Mutating a nanobody against a Chitinophaga protein

The target is a carboxypeptidase regulatory-like domain-containing protein from Chitinophaga, or possibly one domain of it: MNRFLPFLLLFSLAGFAQQKSVYIINGREVDSAEMVGVKIKKIDVATGLRSTGMHERGGKRVLIVHLEDEQYNLFGIVTNERGKPIANAKVDTVQTDACGHFYLKGVKAGSRIMISRKGYADQFIDIYKRPDDLLTVQLRKK

The starting nanobody, numbered straight along its chain rather than by an antibody scheme: QVQLVESGGGLVQAGGSLRLSCAASGSISKYLLMGWYRQAPGKQRELVAAISNGGSINYADSVKGRFTLSRDNAKNTVYLQMNSLKPEDTAVYYCNVEFGESYWGQGTQVTVSS

Co-folded model of the target and the binder:
């Protein structure tokens, strides 16, 4: 059963009609599922802005999210599409080891990290919160 | 699936105080943002005070120093203590939660007479 839509209509007396939110962090849209666990300093409602093309999204409420000032240490692995580790992939300021692992210290909340390796398309990850698990990044051959 | 129940509105003379409460159906420590907006007749709904999941509290300039937002995680409730009330504080006050979607309470009327 879709518990968010029909369930909301049953509780109209306790709350108004549910309105979808579009979350913007550093100019990029963030899916609502990805917002779980994100530490927020404040939210501004976007008004009158056309520069992002996100002012109105089919009647959705557009919210500019400002993150708390946090930093994270990131552990992860870089693989190809078949799950094989990729050594010497550049992950921001460090490189993966022989087992494809990387450790990146002091990454600010809201940072975008580029992962690159010769012969592979660049990959990006956005860091909005402390990762629950080791990060897994897959690179695709060019 | 957030249910919000507001209480504490009413009629009060200028200079008086009111305390608004908003009880939520879920654990409020998990919400992205929870707080209060208000809307006076003929005006746009405006932020009054909100607390983020990071614990930061933001107030509208017009209420800073007079209103205090607090939360009780055990009761899943936020409170808005409104002191030194002015006629321009007259509005319907709405509890708001951000949790993937925007959720709103039914609104509670606050009327400040001179």
């Amino acid at each position: 059963m879709n518990r968010f839509l029909p369930f909301l209509l049953l509780f109209s007396l306790a709350g108004f009609a549910q309105q979808k939110s579009v979350y913007i962090i550093n100019g990029r849209e963030v899916d609502s599922a990805e917002m779980v666990g994100v530490k927020i300093k404040k939210i501004d409602v976007a008004t009158g802005l056309r520069s992002t093309g996100m002012h109105e999204r089919g009647g959705k409420r557009v919210l500019i999210v400002h993150l708390e000032d946090e930093q994270y240490n990131l552990f992860g692995i870089v693989t190809n599409e078949r799950g094989k580790p990729i050594a010497n992939a550049k992950v921001d300021t460090v490189q993966t080891d022989a087992c494809g692992h990387f450790y990146l210290k002091g990454v600010k909340a809201g940072s975008r990290i580029m992962i690159s390796r010769k012969g592979y398309a660049d990959q990006f990850i956005d860091i909005y919160k402390r990762p629950d698990d080791l990060l897994t990044v897959q690179l695709r051959k060019k | 699936q957030v249910q919000l129940v507001e209480s504490g509105g009413g009629l009060v003379q200028a200079g008086g105080s009111l305390r608004l409460s908003c009880a939520a159906s879920g654990s409020i420590s998990k919400y992205l943002l929870m707080g209060w907006y208000r809307q006076a007749p003929g005006k746009q709904r405006e932020l009054v005070a909100a607390i983020s999941n990071g614990g930061s509290i933001n107030y509208a300039d017009s209420v800073k120093g007079r209103f205090t937002l607090s939360r009780d995680n055990a009761k899943n409730t936020v409170y808005l203590q409104m002191n030194s009330l002015k006629p321009e504080d007259t509005a319907v006050y709405y509890c708001n939660v951000e949790f993937g979607e925007s959720y709103w309470g039914q609104g509670t009327q606050v009327t400040v007479s001179s």

Every structure and outcome here is a computed prediction, with nothing measured in the lab.

1. The first mutant swaps S to F at position 52, in CDR2. Against the starting design, our initial reference, it is probably the weaker binder. The serine sits against the target's I40 and hydrogen bonds to its backbone, while the mutant has no reliable bound pose. Phenylalanine cannot make that bond, and its ring may be hard to accommodate in this setting.

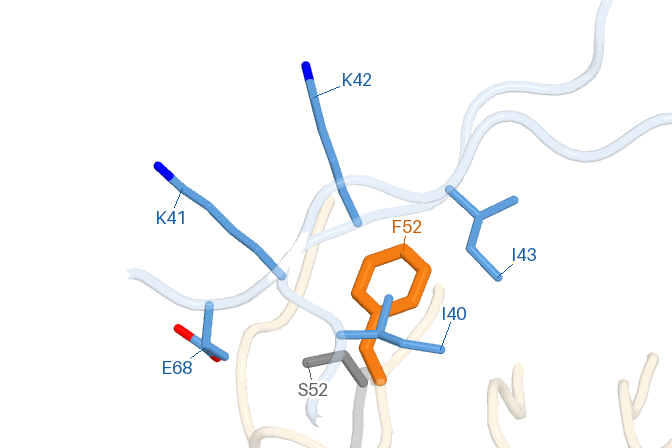
S to F at position 52 near target residues I40, K41, K42, I43 and E68, with the old side chain gray, the new one orange and the target blue. The close-ups each come from a single predicted structure, whose polar contacts are dashed; only those that persist from model to model count as bonds in the text.

2. Next is G to A at position 54, also in CDR2. This mutant is predicted to be a better binder than the reference. Glycine only grazes the target's I40 and E68, whereas alanine rests against E68, so the added methyl group plausibly fills a little spare room. This becomes the reference.

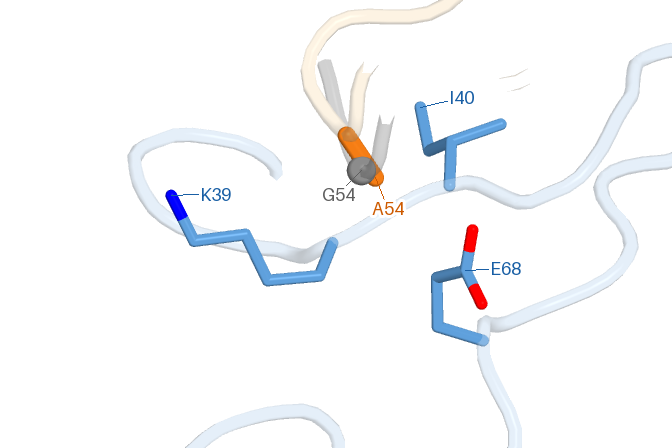
G to A at position 54, with target residues K39, I40 and E68.

3. With S to L at position 52 in place, predicted binding falls sharply. Leucine has no hydroxyl to continue the serine's bond to the target's I40 backbone, and no dependable pose emerges to show it gaining anything in return. With these neighbors, the larger, greasier side chain seems a poor trade.

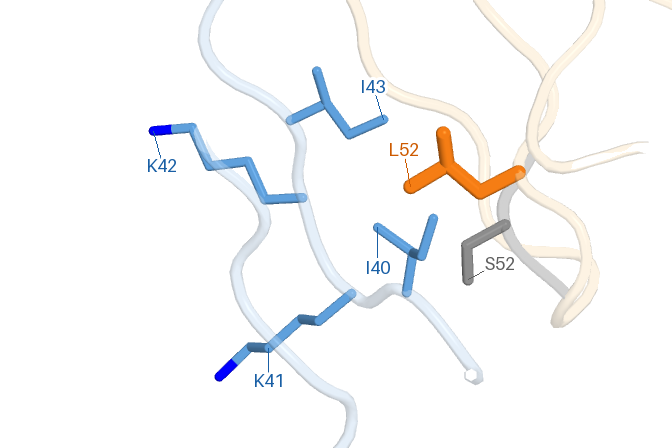
S to L at position 52, with target residues I40, K41, K42 and I43.

4. When M to T at position 34, in CDR1, is modeled, the complex is destabilized. Neither side chain keeps up any contact with the target, but elsewhere the binder's W104 loses a backbone hydrogen bond to the target's A17. This position usually faces a nanobody's core, so the effect may travel through the fold, though the contacts do not show how.

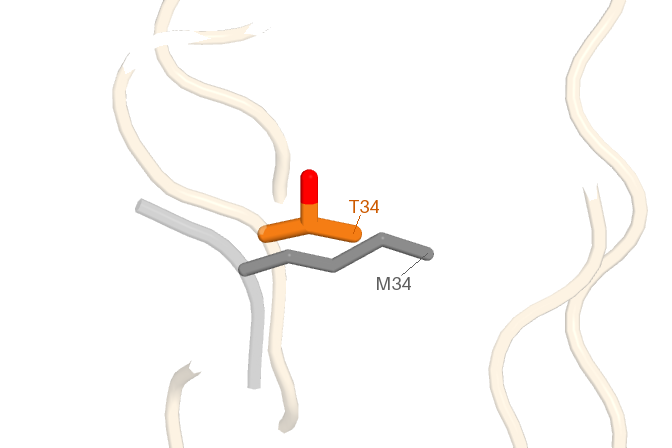
M to T at position 34, with no target residue near enough to draw.

5. Swapping N to G at position 58, in CDR2, gives what is probably a much weaker binder than the reference. The asparagine lies against the target's K42, and with glycine the binder cannot be placed with any certainty. Removing the side chain takes away that contact and may also loosen this stretch of backbone.

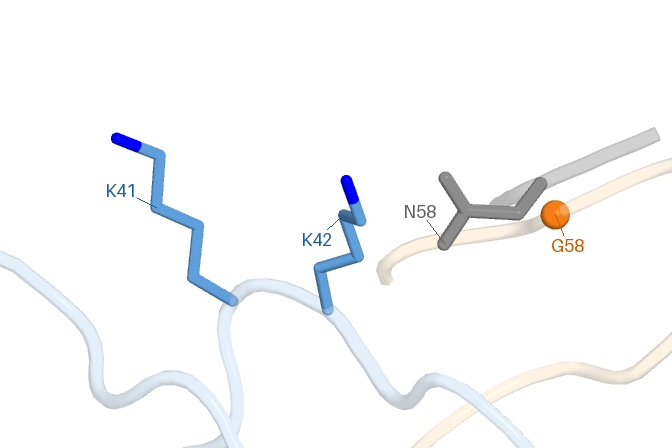
N to G at position 58, with target residues K41 and K42.

6. In CDR3, Y to P at position 103 is predicted to make a far worse binder. The tyrosine leans on the target's Q18, and the proline mutant finds no convincing pose. Proline restricts the backbone and lacks an amide hydrogen, which could disturb the main-chain pairing that the binder's neighboring S102 and W104 make with the target.

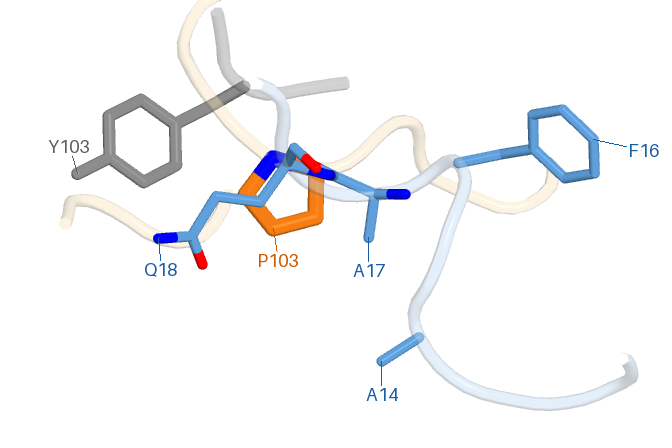
Y to P at position 103, overlaid on the reference pose, with target residues A14, F16, A17 and Q18.

7. With S to N at position 52, expected binding drops steeply. The serine's hold on the target's I40 gives way to an uncertain pose. Asparagine can hydrogen bond too, but its longer reach and different geometry may keep it from standing in for a hydroxyl. The reference keeps its serine.

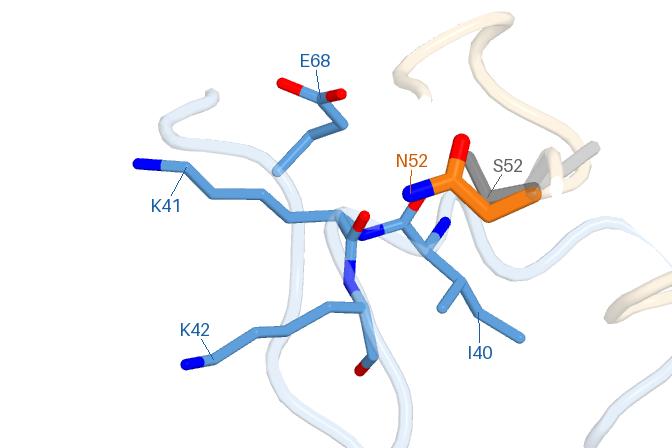
S to N at position 52, overlaid on the reference pose, with target residues I40, K41, K42 and E68.

8. This mutant combines N to R at position 53, S to A at position 56 and N to K at position 58, all in CDR2. The modeled complex is strongly destabilized. In the reference, N53 hydrogen bonds to the target's backbone at V38 and I40, S56 touches the target's K41 and bonds to its E68, and N58 meets its K42. The mutant has no trustworthy pose. It loses a hydroxyl and brings positive charge toward a lysine-rich stretch of the target, both plausible costs, but no single swap can be blamed.

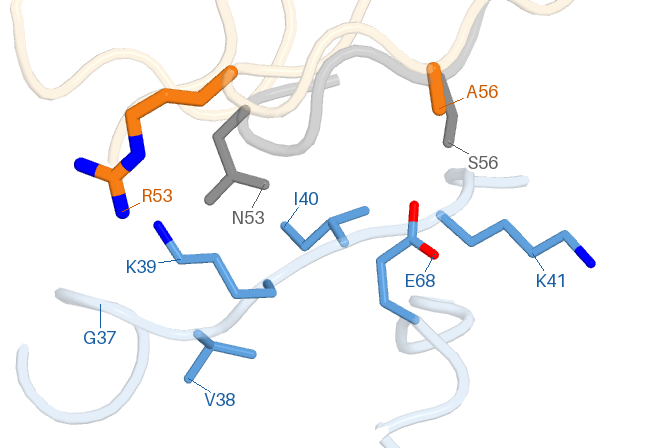
N to R at position 53 and S to A at position 56, overlaid on the reference pose, with target residues G37 through K41 and E68.

9. Changing L to I at position 33, in CDR1, probably yields a stronger binder than the reference. Both side chains sit against the target's I43. Elsewhere, the binder's N53 stops resting on the target's I40, and its W104 comes away from A17, so the contacts do not explain the gain. Isoleucine branches closer to the backbone and may simply suit the site better. This is the new reference, carrying I33 and A54.

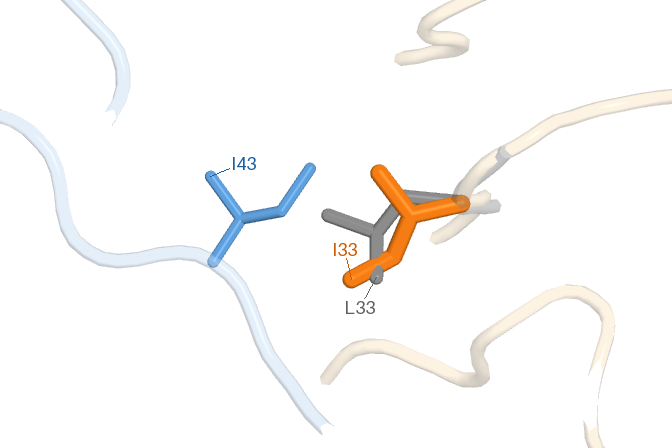
L to I at position 33, with target residue I43.

10. Here S to A at position 29, in CDR1, joins N to R at position 53 and S to A at position 56. The prediction is a far worse binder. S29 has no lasting target contact, but N53 bonds to the target's V38 and I40 backbone and S56 to its E68, and the mutant's placement is unreliable. The swaps at 53 and 56 also appear in mutant 8, which casts suspicion on them without separating their effects.

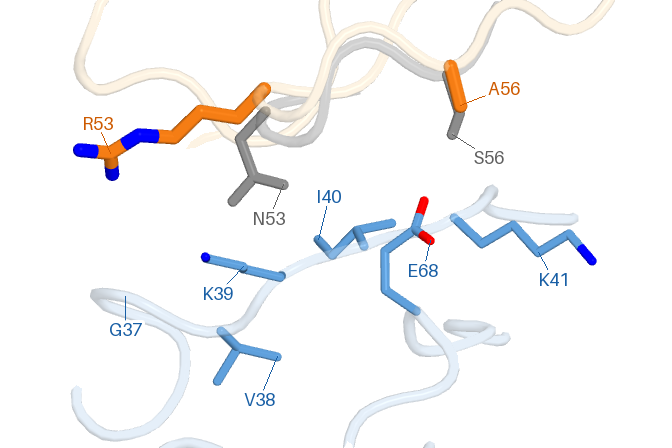
S to A at position 56 and N to R at position 53, overlaid on the reference pose, with target residues G37 through K41 and E68.

11. With M to T at position 34, S to L at position 52 and A to G at position 54 together, predicted binding rises. The pose shifts. L52 gives up the serine's hydrogen bond but nestles against the target's I40, K42 and I43. G54 leaves the target's E68 and just brushes K39, while T34 still makes no regular contact.

Other binder residues adjust too. Framework residue L47 reaches the target's I43, N58 bonds to the I43 backbone, and N53 now bonds to the I40 backbone through its main chain instead of its side chain. L32 loses touch with the target's I40, and S102 drops a backbone bond to its S21. T34 and L52 each hurt when tried alone, so their surroundings appear to matter: perhaps glycine at 54 lets the loop settle around the leucine. All three swaps enter the reference, alongside I33.

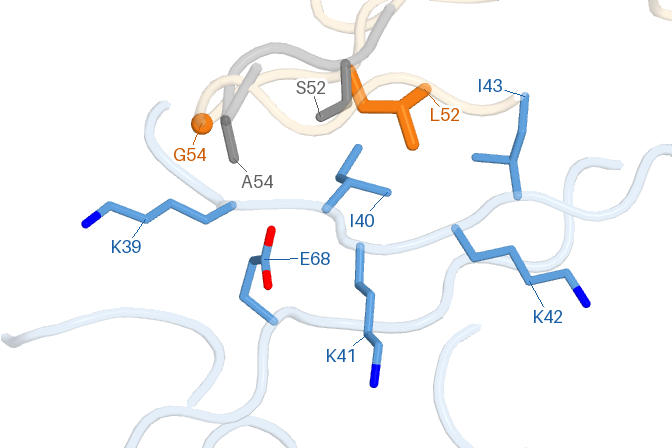
S to L at position 52 and A to G at position 54, with target residues K39 through I43 and E68.

12. When I to R at position 33, N to H at position 96 and G to A at position 100 are modeled together, the complex is greatly destabilized. In the reference, I33 meets the target's I43. In CDR3, N96 only skims the target's R61, and the G100 backbone bonds to its S21 and Y23. No credible pose remains after the swaps. A charge beside the target's I43 or a methyl crowding those backbone bonds could be responsible, and the histidine cannot be ruled out.

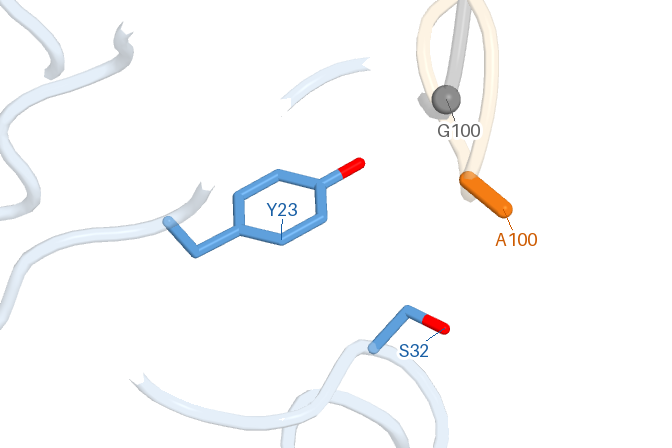
G to A at position 100, with target residues Y23 and S32.

13. With Y to T at position 103, the mutant is probably about as good a binder as the reference. Threonine hardly reaches the target's Q18, where tyrosine makes firm contact, so the ring seems to contribute little. That supports a backbone explanation for the proline result in mutant 6. The reference keeps Y103.

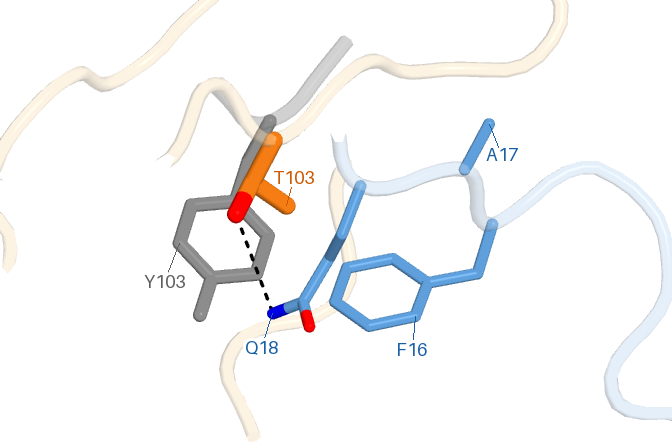
Y to T at position 103, with target residues F16, A17 and Q18.

14. Changing L back to S at position 52 is predicted to give a far worse binder. The pose shifts again, and serine regains its bond to the target's I40 backbone, touching I40 and K41 but not K42 or I43. The binder's L32 returns to I40, and N53 goes back to its side-chain bond there. Meanwhile, L47 comes off the target's I43 and N58 stops lying against K42. This single swap shows that leucine matters alongside I33, T34 and G54, probably by supporting the broader hydrophobic contact.

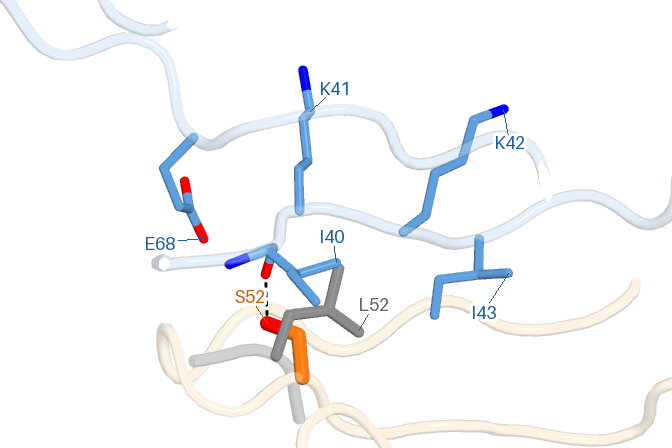
L to S at position 52, with target residues I40 through I43 and E68.

15. With K to S at position 30, L to N at position 52 and N to S at position 53, expected binding falls a long way. K30, in CDR1, has no persistent target contact, but L52 covers the target's I40, K42 and I43, and N53 bonds to its backbone at V38 and I40. The mutant's pose is too uncertain to read. Losing the leucine is a likely cause given mutant 14, though the other swaps may contribute.

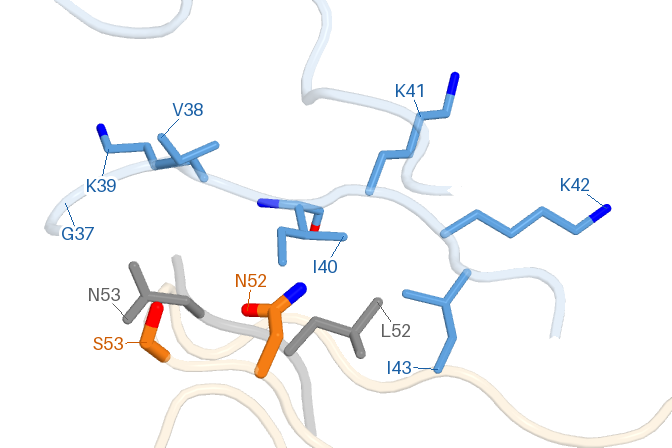
L to N at position 52 and N to S at position 53, overlaid on the reference pose, with target residues G37 through I43.

The best design overall is mutant 11, which has a confidently modeled interface and is predicted to bind far better than the start. Its net changes are L to I at position 33, M to T at position 34 and S to L at position 52: QVQLVESGGGLVQAGGSLRLSCAASGSISKYLITGWYRQAPGKQRELVAAILNGGSINYADSVKGRFTLSRDNAKNTVYLQMNSLKPEDTAVYYCNVEFGESYWGQGTQVTVSS

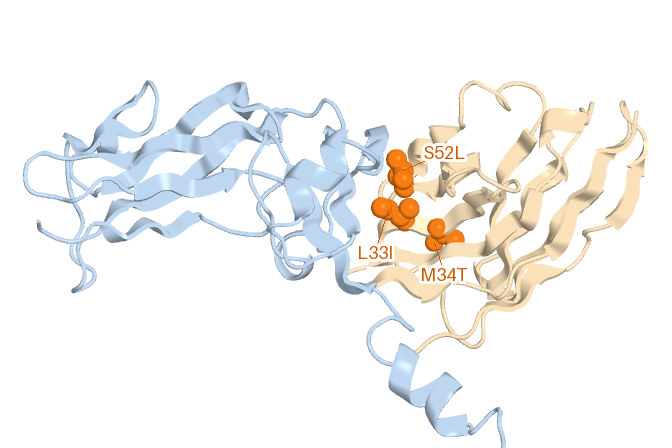
The whole final complex, with the target pale blue, the binder pale orange and side chains that differ from the start as orange spheres.

So what does this target want? The predictions favor hydrophobic side chains around its I40 and I43, supplied by the binder's I33, L47 and L52. Leucine at 52 is favored only in the company of I33, T34 and G54, and which of those it needs is unresolved. Nearby, the models favor small, neutral polar residues: N53 and N58 for the target's backbone between V38 and I43, and S56 for its E68.

The rest of the modeled interface centers on CDR3. The binder's E98 forms a salt bridge with the target's R61 and hydrogen bonds to S21 and Y23, while the backbones of G100 and S102 pair with the target's S21 and Q19. The binder's Y37 and W104 also engage R61, and its L32 and F99 cover the surface around the target's M35. Most of these positions are never varied, so their importance is inferred from the structure. Position 103 tolerates threonine as well as tyrosine.

The predictions argue against proline at 103, glycine at 58, and phenylalanine or asparagine at 52 in the settings tried. Combinations that add positive charge at 33, 53 or 58 also fare badly, although those swaps are never tested alone.